User: What is the target?

Reply: It is a bacterial DUF6883 domain-containing protein, or possibly one domain of it. The site spans helices, strands and loops, and is rich in arginine and lysine.

User: The binder is a 90-residue minibinder, and these are the sequences.

Target: MRLPNGENAIVDIRKLTEYCLNFDDLRGRHKARVFASALGITVANAAEFREQLLHVAATTESAVVGESDAFGQRYVIDFSWTTAEGTAPIRSTWIVLTDEENPRLTSCYVLKRRQDA

Starting binder: DEEEEKDAKIALKVVAKEVKEKVKKNKSIIEEKGIDVDNLTKEDVIFLVRKLLGNDPDGFSGHDLEYLFYLGGPKMVLKFFRKALKEALQ

Modelled complex:
């Protein structure tokens, strides 16, 4: 499916620089390690990655309905990304808050290819 | 690989501690949901994370927990949460 209102998606760059790509964040450093090793994505190129996430949110047809509760409806978008370091699938997670209409990035991480074996 | 598992354990310790503190303040959630701490399941842990750690944009979600299960394996993840829940219910 399309991400609802995906053309108006919100990616706060601090979600990337302070969480998903942050080697000093105890809850997110496992994500940051794999981003760096598999794709060379770090805080240094977070702005370019943010633009890719916005593009994916606006154009995907493969969004999956995820968890929901009183706070909102979550969605998952998996997409492949190629950098100088390699190619890997990325899972991005989004929420549409109950009182809002536009999806917000909540998290993202690399899905390792070793799962295919 | 070993470094990925070490980082997953760090995140698990933080998340399990947060769940422990929330359960201490709302112990009835264990009985109301029918969670058997001695036979804790992946689904039980996903439910607790969803309900207790919130759904705000910065919150740890069930999808984030799935990734920890992937990196660390179900045995390790369930061990951390079983310990946390037993401590919360003492």
């Amino acid at each position: 499916m399309r991400l609802p209102n995906g053309e108006n998606a919100i990616v706060d760059i601090r979600k990337l620089t302070e969480y998903c790509l942050n080697f000093d964040d105890l809850r997110g450093r496992h994500k940051a390690r794999v981003f760096a090793s598999a794709l060379g994505i770090t805080v240094a190129n977070a702005a370019e990655f943010r633009e890719q996430l916005l593009h994916v949110a606006a154009t995907t047809e493969s969004a999956v309905v995820g968890e929901s509760d009183a706070f909102g409806q979550r969605y998952v978008i998996d997409f492949s990304w190629t950098t100088a370091e390699g190619t890997a699938p990325i899972r991005s997670t989004w929420i549409v808050l109950t009182d809002e209409e536009n999806p917000r990035l909540t998290s993202c991480y690399v899905l390792k290819r070793r799962q295919d074996a | 690989d070993e470094e990925e598992e070490k980082d997953a354990k760090i995140a698990l310790k933080v998340v399990a501690k947060e769940v422990k503190e929330k359960v201490k303040k709302n112990k009835s959630i264990i009985e109301e949901k029918g969670i058997d701490v001695d036979n804790l399941t992946k689904e039980d842990v996903i439910f607790l994370v969803r309900k207790l750690l919130g759904n705000d944009p910065d919150g740890f979600s069930g999808h984030d927990l799935e990734y920890l299960f992937y990196l660390g394996g179900p045995k390790m993840v369930l061990k951390f949460f079983r310990k946390a829940l037993k401590e919360a219910l003492q």

Reply: All structures and binding effects here are computed rather than measured. The starting design is the running best for now, though the model cannot place it reliably on the target, so its contacts are unknown.

User: D7R reverses a charge in binder helix 1. Is this candidate predicted to be the better binder?

Reply: No, it is predicted to be worse, and its placement remains uncertain. Extra positive charge may suit this basic site poorly.

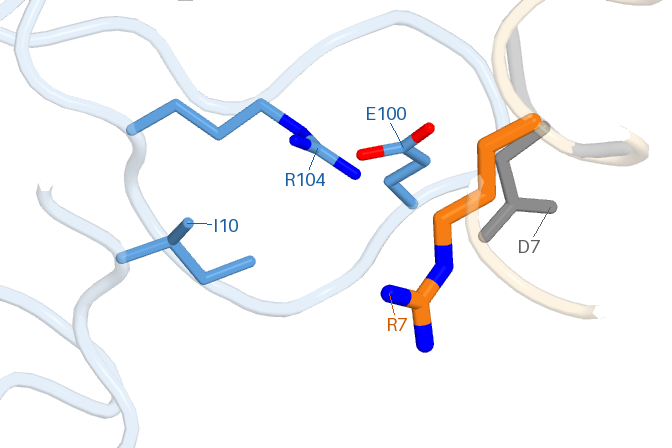
D7R near target Ile10, Glu100 and Arg104, with the old binder laid onto the new pose, the old side chain gray, the new one orange and target residues blue. The close-ups each come from a single predicted structure, whose polar contacts are dashed; some don't hold up in repeat predictions, and the text doesn't count them.

User: How would you characterise the impact of D7N/L68N, in helices 1 and 4, on the bound state?

Reply: The modelled bound state is destabilised. An acid and a hydrophobic side chain are lost together, and without a dependable pose neither can be blamed.

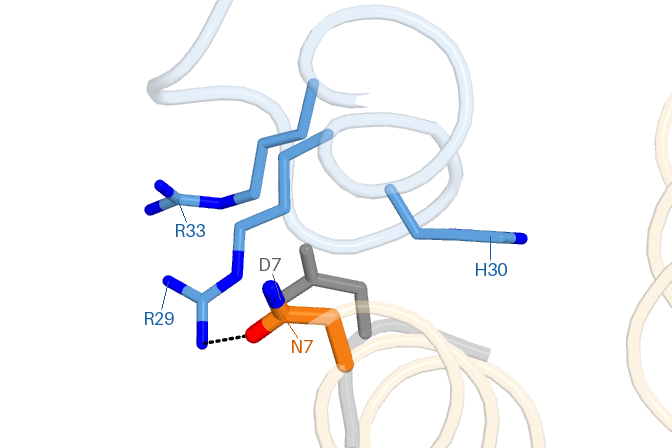
D7N beside target Arg29, His30 and Arg33.

User: Assume F60M/Y70G replaces two aromatics, in a loop and helix 4. Is binding predicted to drop?

Reply: Yes, it is predicted to drop. The pose is still unresolved, though glycine might weaken the helix.

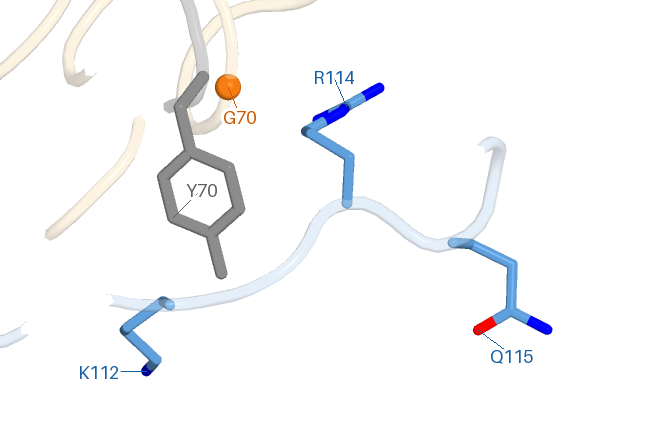
Y70G beside target Lys112, Arg114 and Gln115.

User: G72L adds a side chain in helix 4. Is it predicted to bind better?

Reply: Yes, it is predicted to be better and becomes the running best. The binder now has a credible pose, yet Leu72 makes no consistent target contact. Leucine may help indirectly by steadying the helix.

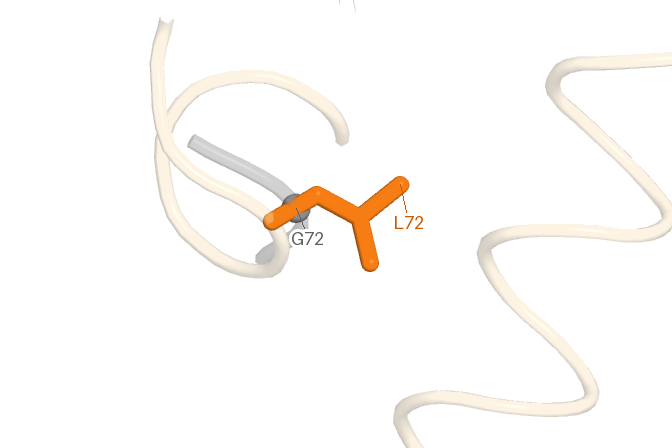
G72L, with no target residue close enough to draw.

User: Binder Tyr67 lies against target His30, Lys31, Tyr109 and Val110, hydrogen-bonding to the Val110 backbone. Binder Tyr70 contacts target Lys112 and bonds to its backbone. How does Y67N/Y70L affect the bound state?

Reply: It is stabilised in the prediction, and both edits carry forward. Asn67 hydrogen-bonds to target His30 and still contacts Tyr109. Leu70 rests on target Arg113 and forms a backbone-to-backbone bond with Arg114, while binder Leu71 meets target Lys112. Smaller side chains may seat the helix better, though the credit cannot be divided.

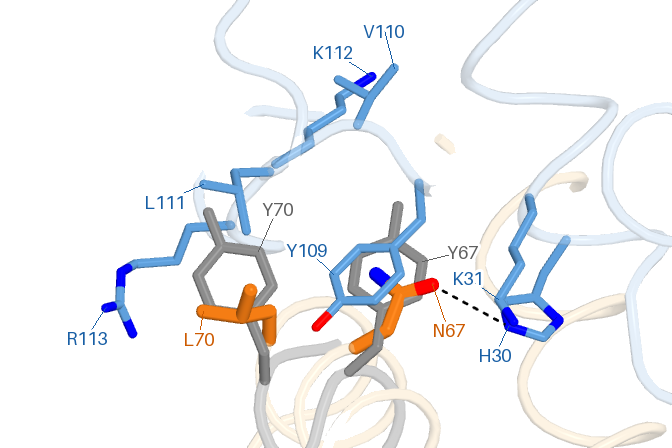
Y67N/Y70L among target His30, Lys31 and Tyr109 through Arg113.

User: Binder Glu5 and Leu72 only graze target Arg114. With E5D/L72W, is binding predicted to drop?

Reply: Yes, a drop is predicted. Both replacements still just graze Arg114, so the indole adds little contact. Binder Glu4 and Ala8 lose packing against target Lys112 and His30 respectively, suggesting a disturbed helix 1.

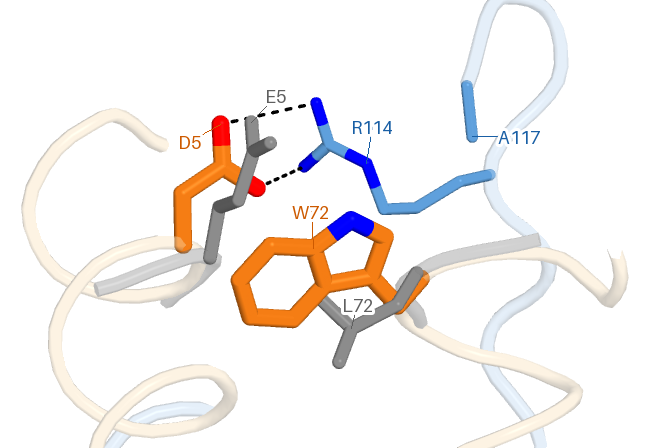
E5D/L72W near target Arg114 and Ala117.

User: Binder Arg50, in helix 3, forms a salt bridge with target Glu67, and binder Asn67 bonds to target His30. Is R50K/N67H predicted to be better?

Reply: No, it is predicted to be worse. Lys50 keeps the bridge, while His67 trades the His30 bond for contacts with target Lys31 and the Val110 backbone, much as tyrosine had. A ring may fit poorly here, although binder Glu4 also loses its bridge to target Lys112.

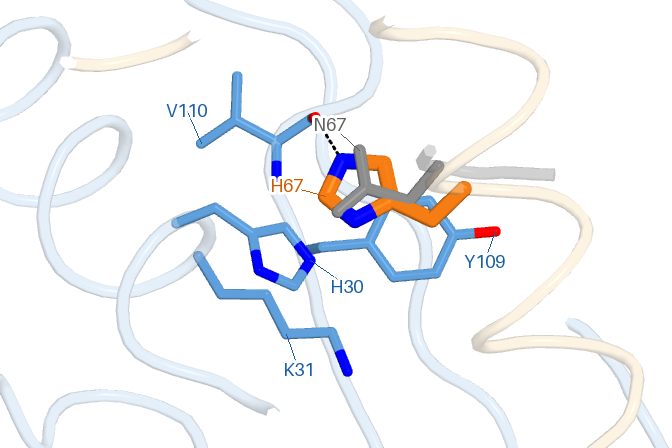
N67H among target His30, Lys31, Tyr109 and Val110.

User: Binder Ile46, in helix 3, has no lasting target contact. His63, in helix 4, sits on target Val76 and Thr93, with a backbone hydrogen bond to Tyr109. What does I46V/H63Y do to the bound state?

Reply: The computed bound state is greatly stabilised, making this the running best. Tyr63 keeps those contacts, adds packing against target Arg74 and bonds to the Glu67 backbone. Its longer reach across the strands is the likely benefit, since Val46 stays off the interface, but neither edit is tested alone.

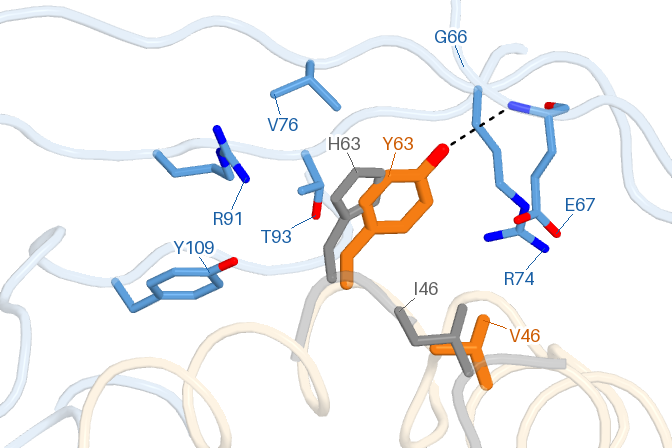
I46V/H63Y with target Glu67, Arg74, Val76, Thr93 and Tyr109.

User: Binder Glu5 now has no regular target partner. Assume E5D alone. Is binding predicted to fall?

Reply: Yes, it is predicted to fall. Asp5 has no partner either, but neighbouring Glu4 loses contact with target Arg33 and Ser37. Aspartate favors helices less than glutamate does, which may unsettle helix 1.

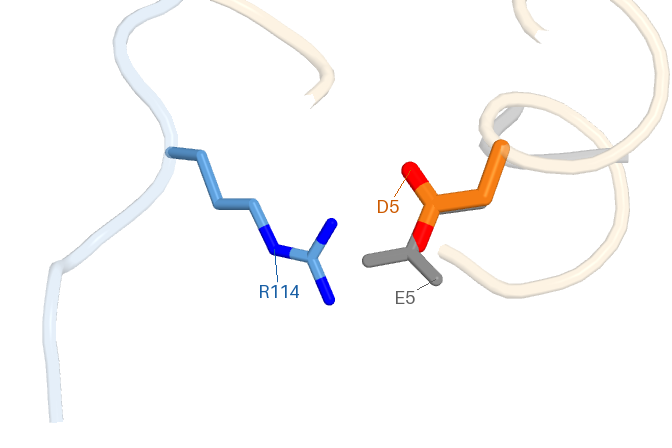
E5D near target Arg114.

User: E5I/A11D changes that same glutamate and binder Ala11, which nestles against target Arg27. Is it the better binder in the prediction?

Reply: No, it is predicted to be far worse, with no reliable pose. Despite the nearby arginine, aspartate may be too large or polar for this spot, though Ile5 could contribute.

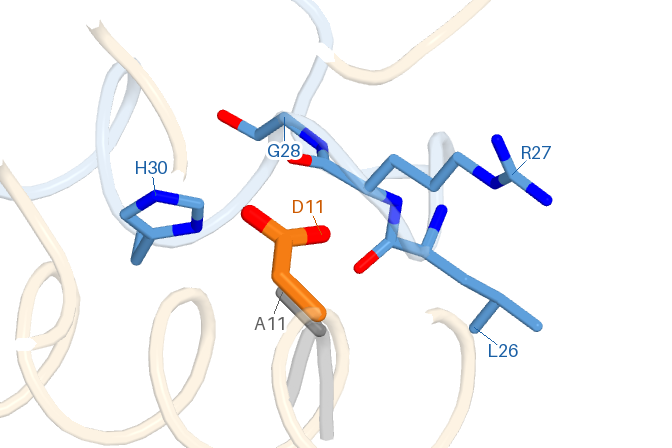
A11D near target Leu26, Arg27 and His30, laid onto the earlier design's pose.

User: Binder Asp7 contacts target His30 and forms salt bridges with Arg29 and Arg33. Binder Asn55, in helix 3, hydrogen-bonds to target Glu67 and Asp69, with a backbone bond to Arg74. How does D7L/N55L affect the bound state?

Reply: It is strongly destabilised in the model. Leu7 keeps the packing but loses both bridges. Leu55 gives up its hydrogen bonds and lies against target Asp69 and Phe71. Losing the acid between two arginines is a plausible cost, though that edit is not isolated.

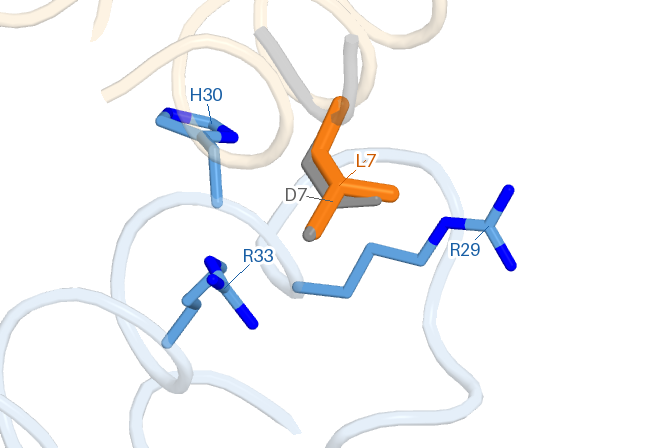
D7L beside target Arg29, His30 and Arg33.

User: Pro57, in a binder loop, rests on target Phe71 and Ile95, with a backbone bond to Lys15. Is P57A predicted to lower binding?

Reply: Yes, a large drop is predicted. Ala57 keeps the bond but loses the hydrophobic packing. This single edit shows that the position matters, probably because proline both covers that patch and stiffens the loop.

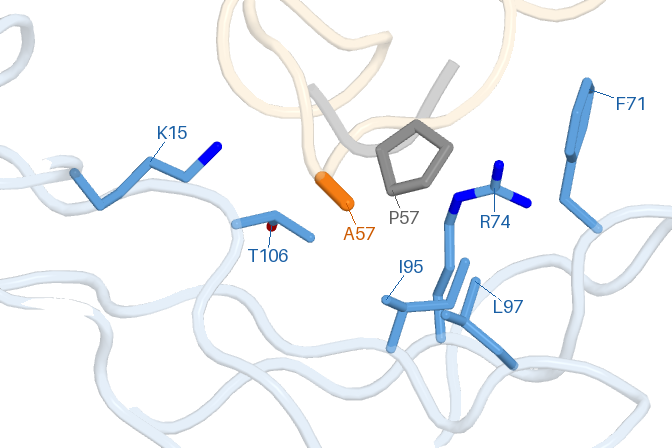
P57A with target Lys15, Phe71, Ile95 and Leu97.

User: Binder Phe60 brushes target Tyr19 and Arg27, and binder Leu70 contacts target Arg113 and the Arg114 backbone. Is F60Y/L70Y predicted to be better?

Reply: No, it is predicted to be much worse. Tyr60 settles against target Arg27, and Tyr70 adds target Leu111 to leucine's contacts. However, binder Val14 loses target Arg27 and binder Pro57 loses target Ile95, so the added bulk may displace more useful packing.

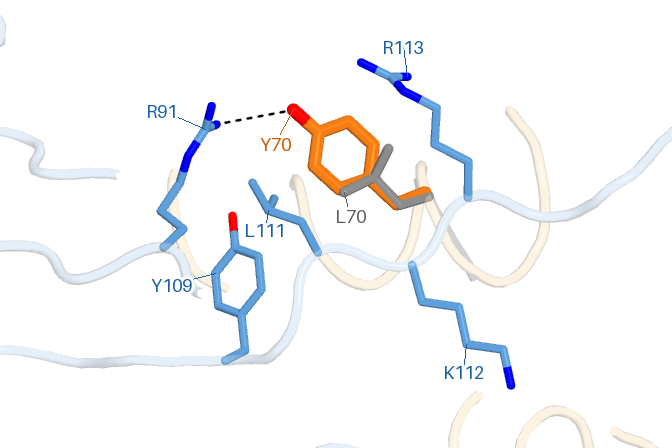
L70Y near target Tyr109, Leu111, Lys112 and Arg113.

User: P57G/E66D replaces the proline on target Phe71 and Ile95, plus binder Glu66, which skims target Arg91 and Tyr109. What happens to the bound state?

Reply: It is predicted to be heavily destabilised, and the pose shifts. Gly57 only brushes target Lys15, Asp66 only brushes Tyr109, and binder Glu4 loses contacts. As with alanine, the missing proline ring is a likely cause.

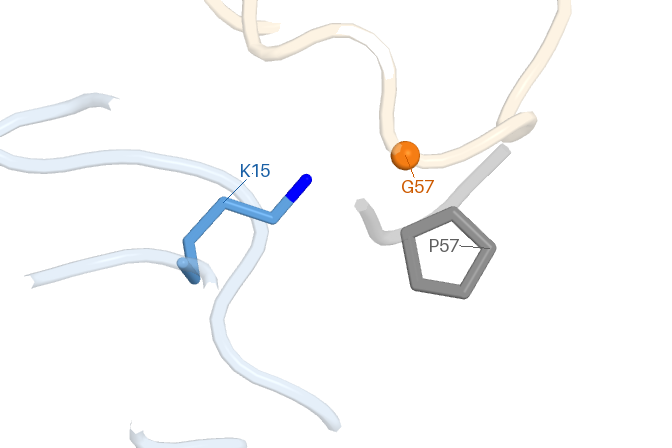
P57G near target Lys15, with the old binder laid onto the new pose.

User: Assume R50D/N55F, changing the binder arginine paired with target Glu67 and the asparagine bonded to Glu67 and Asp69. Is binding predicted to drop?

Reply: Yes, it is predicted to drop sharply. Asp50 makes no stable contact, while Phe55 lies against target Asp69 and Phe71 and keeps the backbone bond to Arg74. This acidic corner may disfavor another acid, a hydrophobic neighbour, or both.

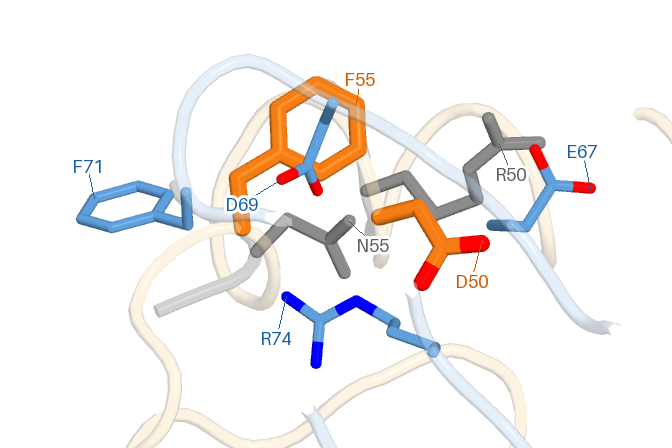
R50D/N55F with target Glu67, Asp69, Phe71 and Arg74.

User: Binder Glu18, in helix 1, pairs with target Arg27. Binder Asp64, in helix 4, pairs with target Lys31 and hydrogen-bonds to Tyr19 and Ser107. Is E18Q/D64Q predicted to bind better?

Reply: No, it is predicted to be far worse and cannot be placed with confidence. Neutral amides cannot form those salt bridges, so at least one acid is probably important.

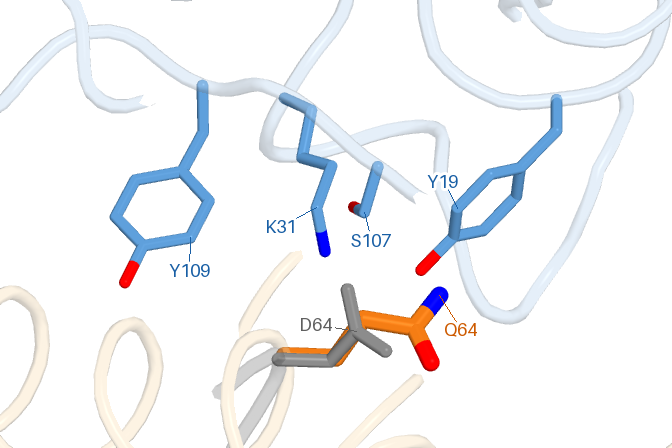
D64Q near target Tyr19, Lys31, Ser107 and Tyr109, laid onto the earlier design's pose.

User: How would you characterise E18K/P57K, which puts lysines at the binder positions facing target Arg27 and the Phe71 patch?

Reply: The modelled bound state is severely destabilised, with no trustworthy pose. Lys18 could repel the arginine, and Lys57 would bring charge to a hydrophobic surface.

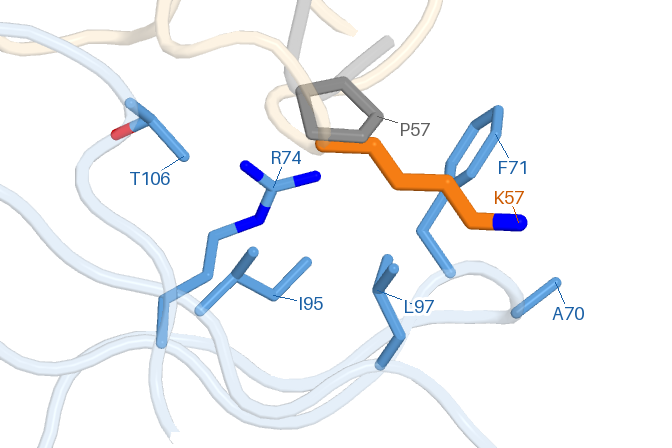
P57K near target Phe71, Ile95 and Leu97, laid onto the earlier design's pose.

User: Binder Leu68 leans on target His30, while binder Leu72 grazes target Arg114. With L68S/L72Y, is binding predicted to fall?

Reply: Yes, a steep fall is predicted, and the pose becomes uncertain. Serine probably cannot replace leucine's packing, though Tyr72 may share the blame.

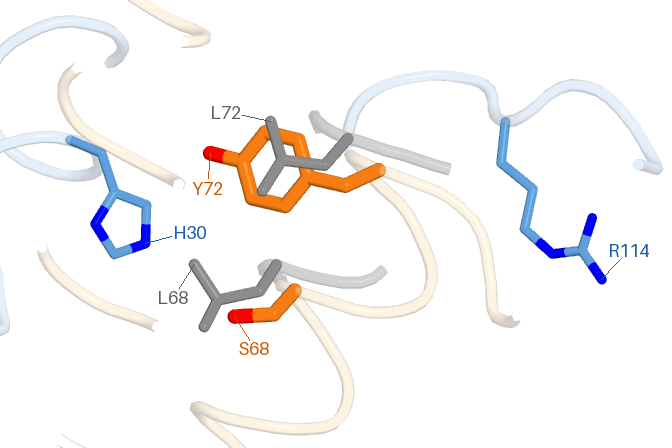
L68S/L72Y near target His30 and Arg114.

User: R50Q/N55Q puts glutamines in place of the binder residues bonded to target Glu67 and Asp69. Is it predicted to be the better binder?

Reply: Yes, it is predicted to be better and becomes the running best. Gln50 only skims target Glu67, Asp69 and Arg74. Gln55 lies against target Asp69 and Phe71 and keeps the backbone bond to Arg74, which binder Gly54 now bonds to as well. The old salt bridge and side-chain bonds therefore look dispensable. Phe55 makes the same contacts in a much poorer candidate, so contacts alone do not explain the gain. Neutral, polar side chains may better suit this mix of charges.

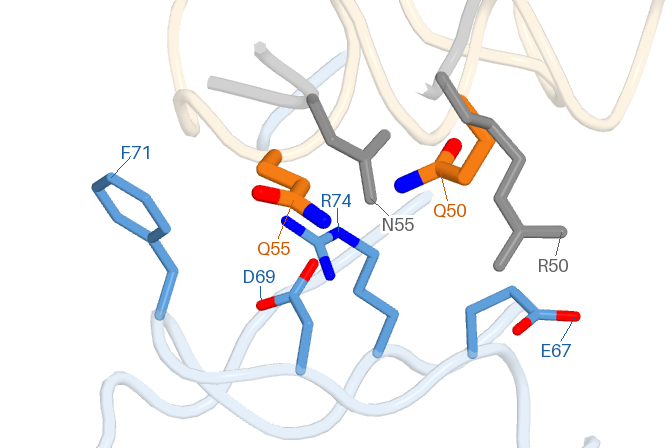
R50Q/N55Q with target Glu67, Asp69, Phe71 and Arg74.

User: Which design is best overall?

Reply: That candidate, which carries I46V/R50Q/N55Q/H63Y/Y67N/Y70L/G72L. It has a confidently modelled interface and is predicted to bind far better than the start.

Final binder: DEEEEKDAKIALKVVAKEVKEKVKKNKSIIEEKGIDVDNLTKEDVVFLVQKLLGQDPDGFSGYDLENLFLLLGPKMVLKFFRKALKEALQ

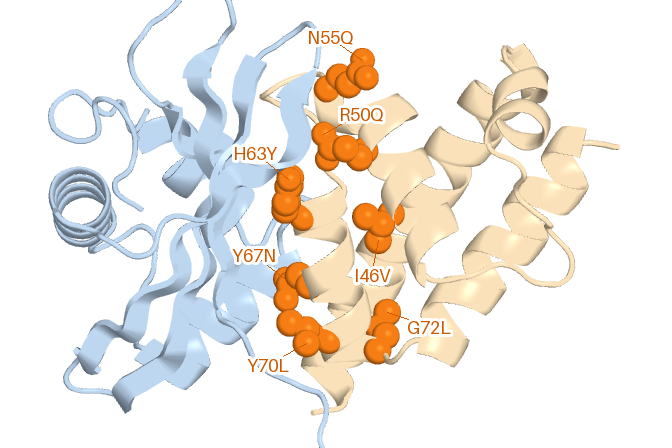
The final complex, with the target pale blue, the binder pale orange and side chains that differ from the start as orange spheres.

User: What does this target want from a binder?

Reply: The predictions favor acids facing its basic residues: binder Asp7 at target Arg29 and Arg33, Glu4 at Lys112, Asp58 at Lys15, and Asp64 at Lys31. Binder Glu18 may also help. In helix 1, nonpolar Ile10, Ala11 and Val14 cover the target's Leu26 and Arg27 loop.

They favor proline at binder position 57, against target Phe71, Ile95 and Leu97, and tyrosine at 63, across target Arg74, Val76 and Thr93. Helix 4 also appears to suit a small hydrogen-bonding Asn67 and a hydrophobic Leu68 at target His30, with leucines at 70 and 72 along the target's tail. Glutamines at binder positions 50 and 55 suit the corner around target Asp69.

The predictions disfavor replacing Pro57 or shortening Glu5 to aspartate. Less certainly, because those edits come in pairs, they argue against removing the acids at binder positions 7, 18 and 64, charging position 11, putting hydrophobic residues at 55, or placing aromatic rings at 67, 70 and 72.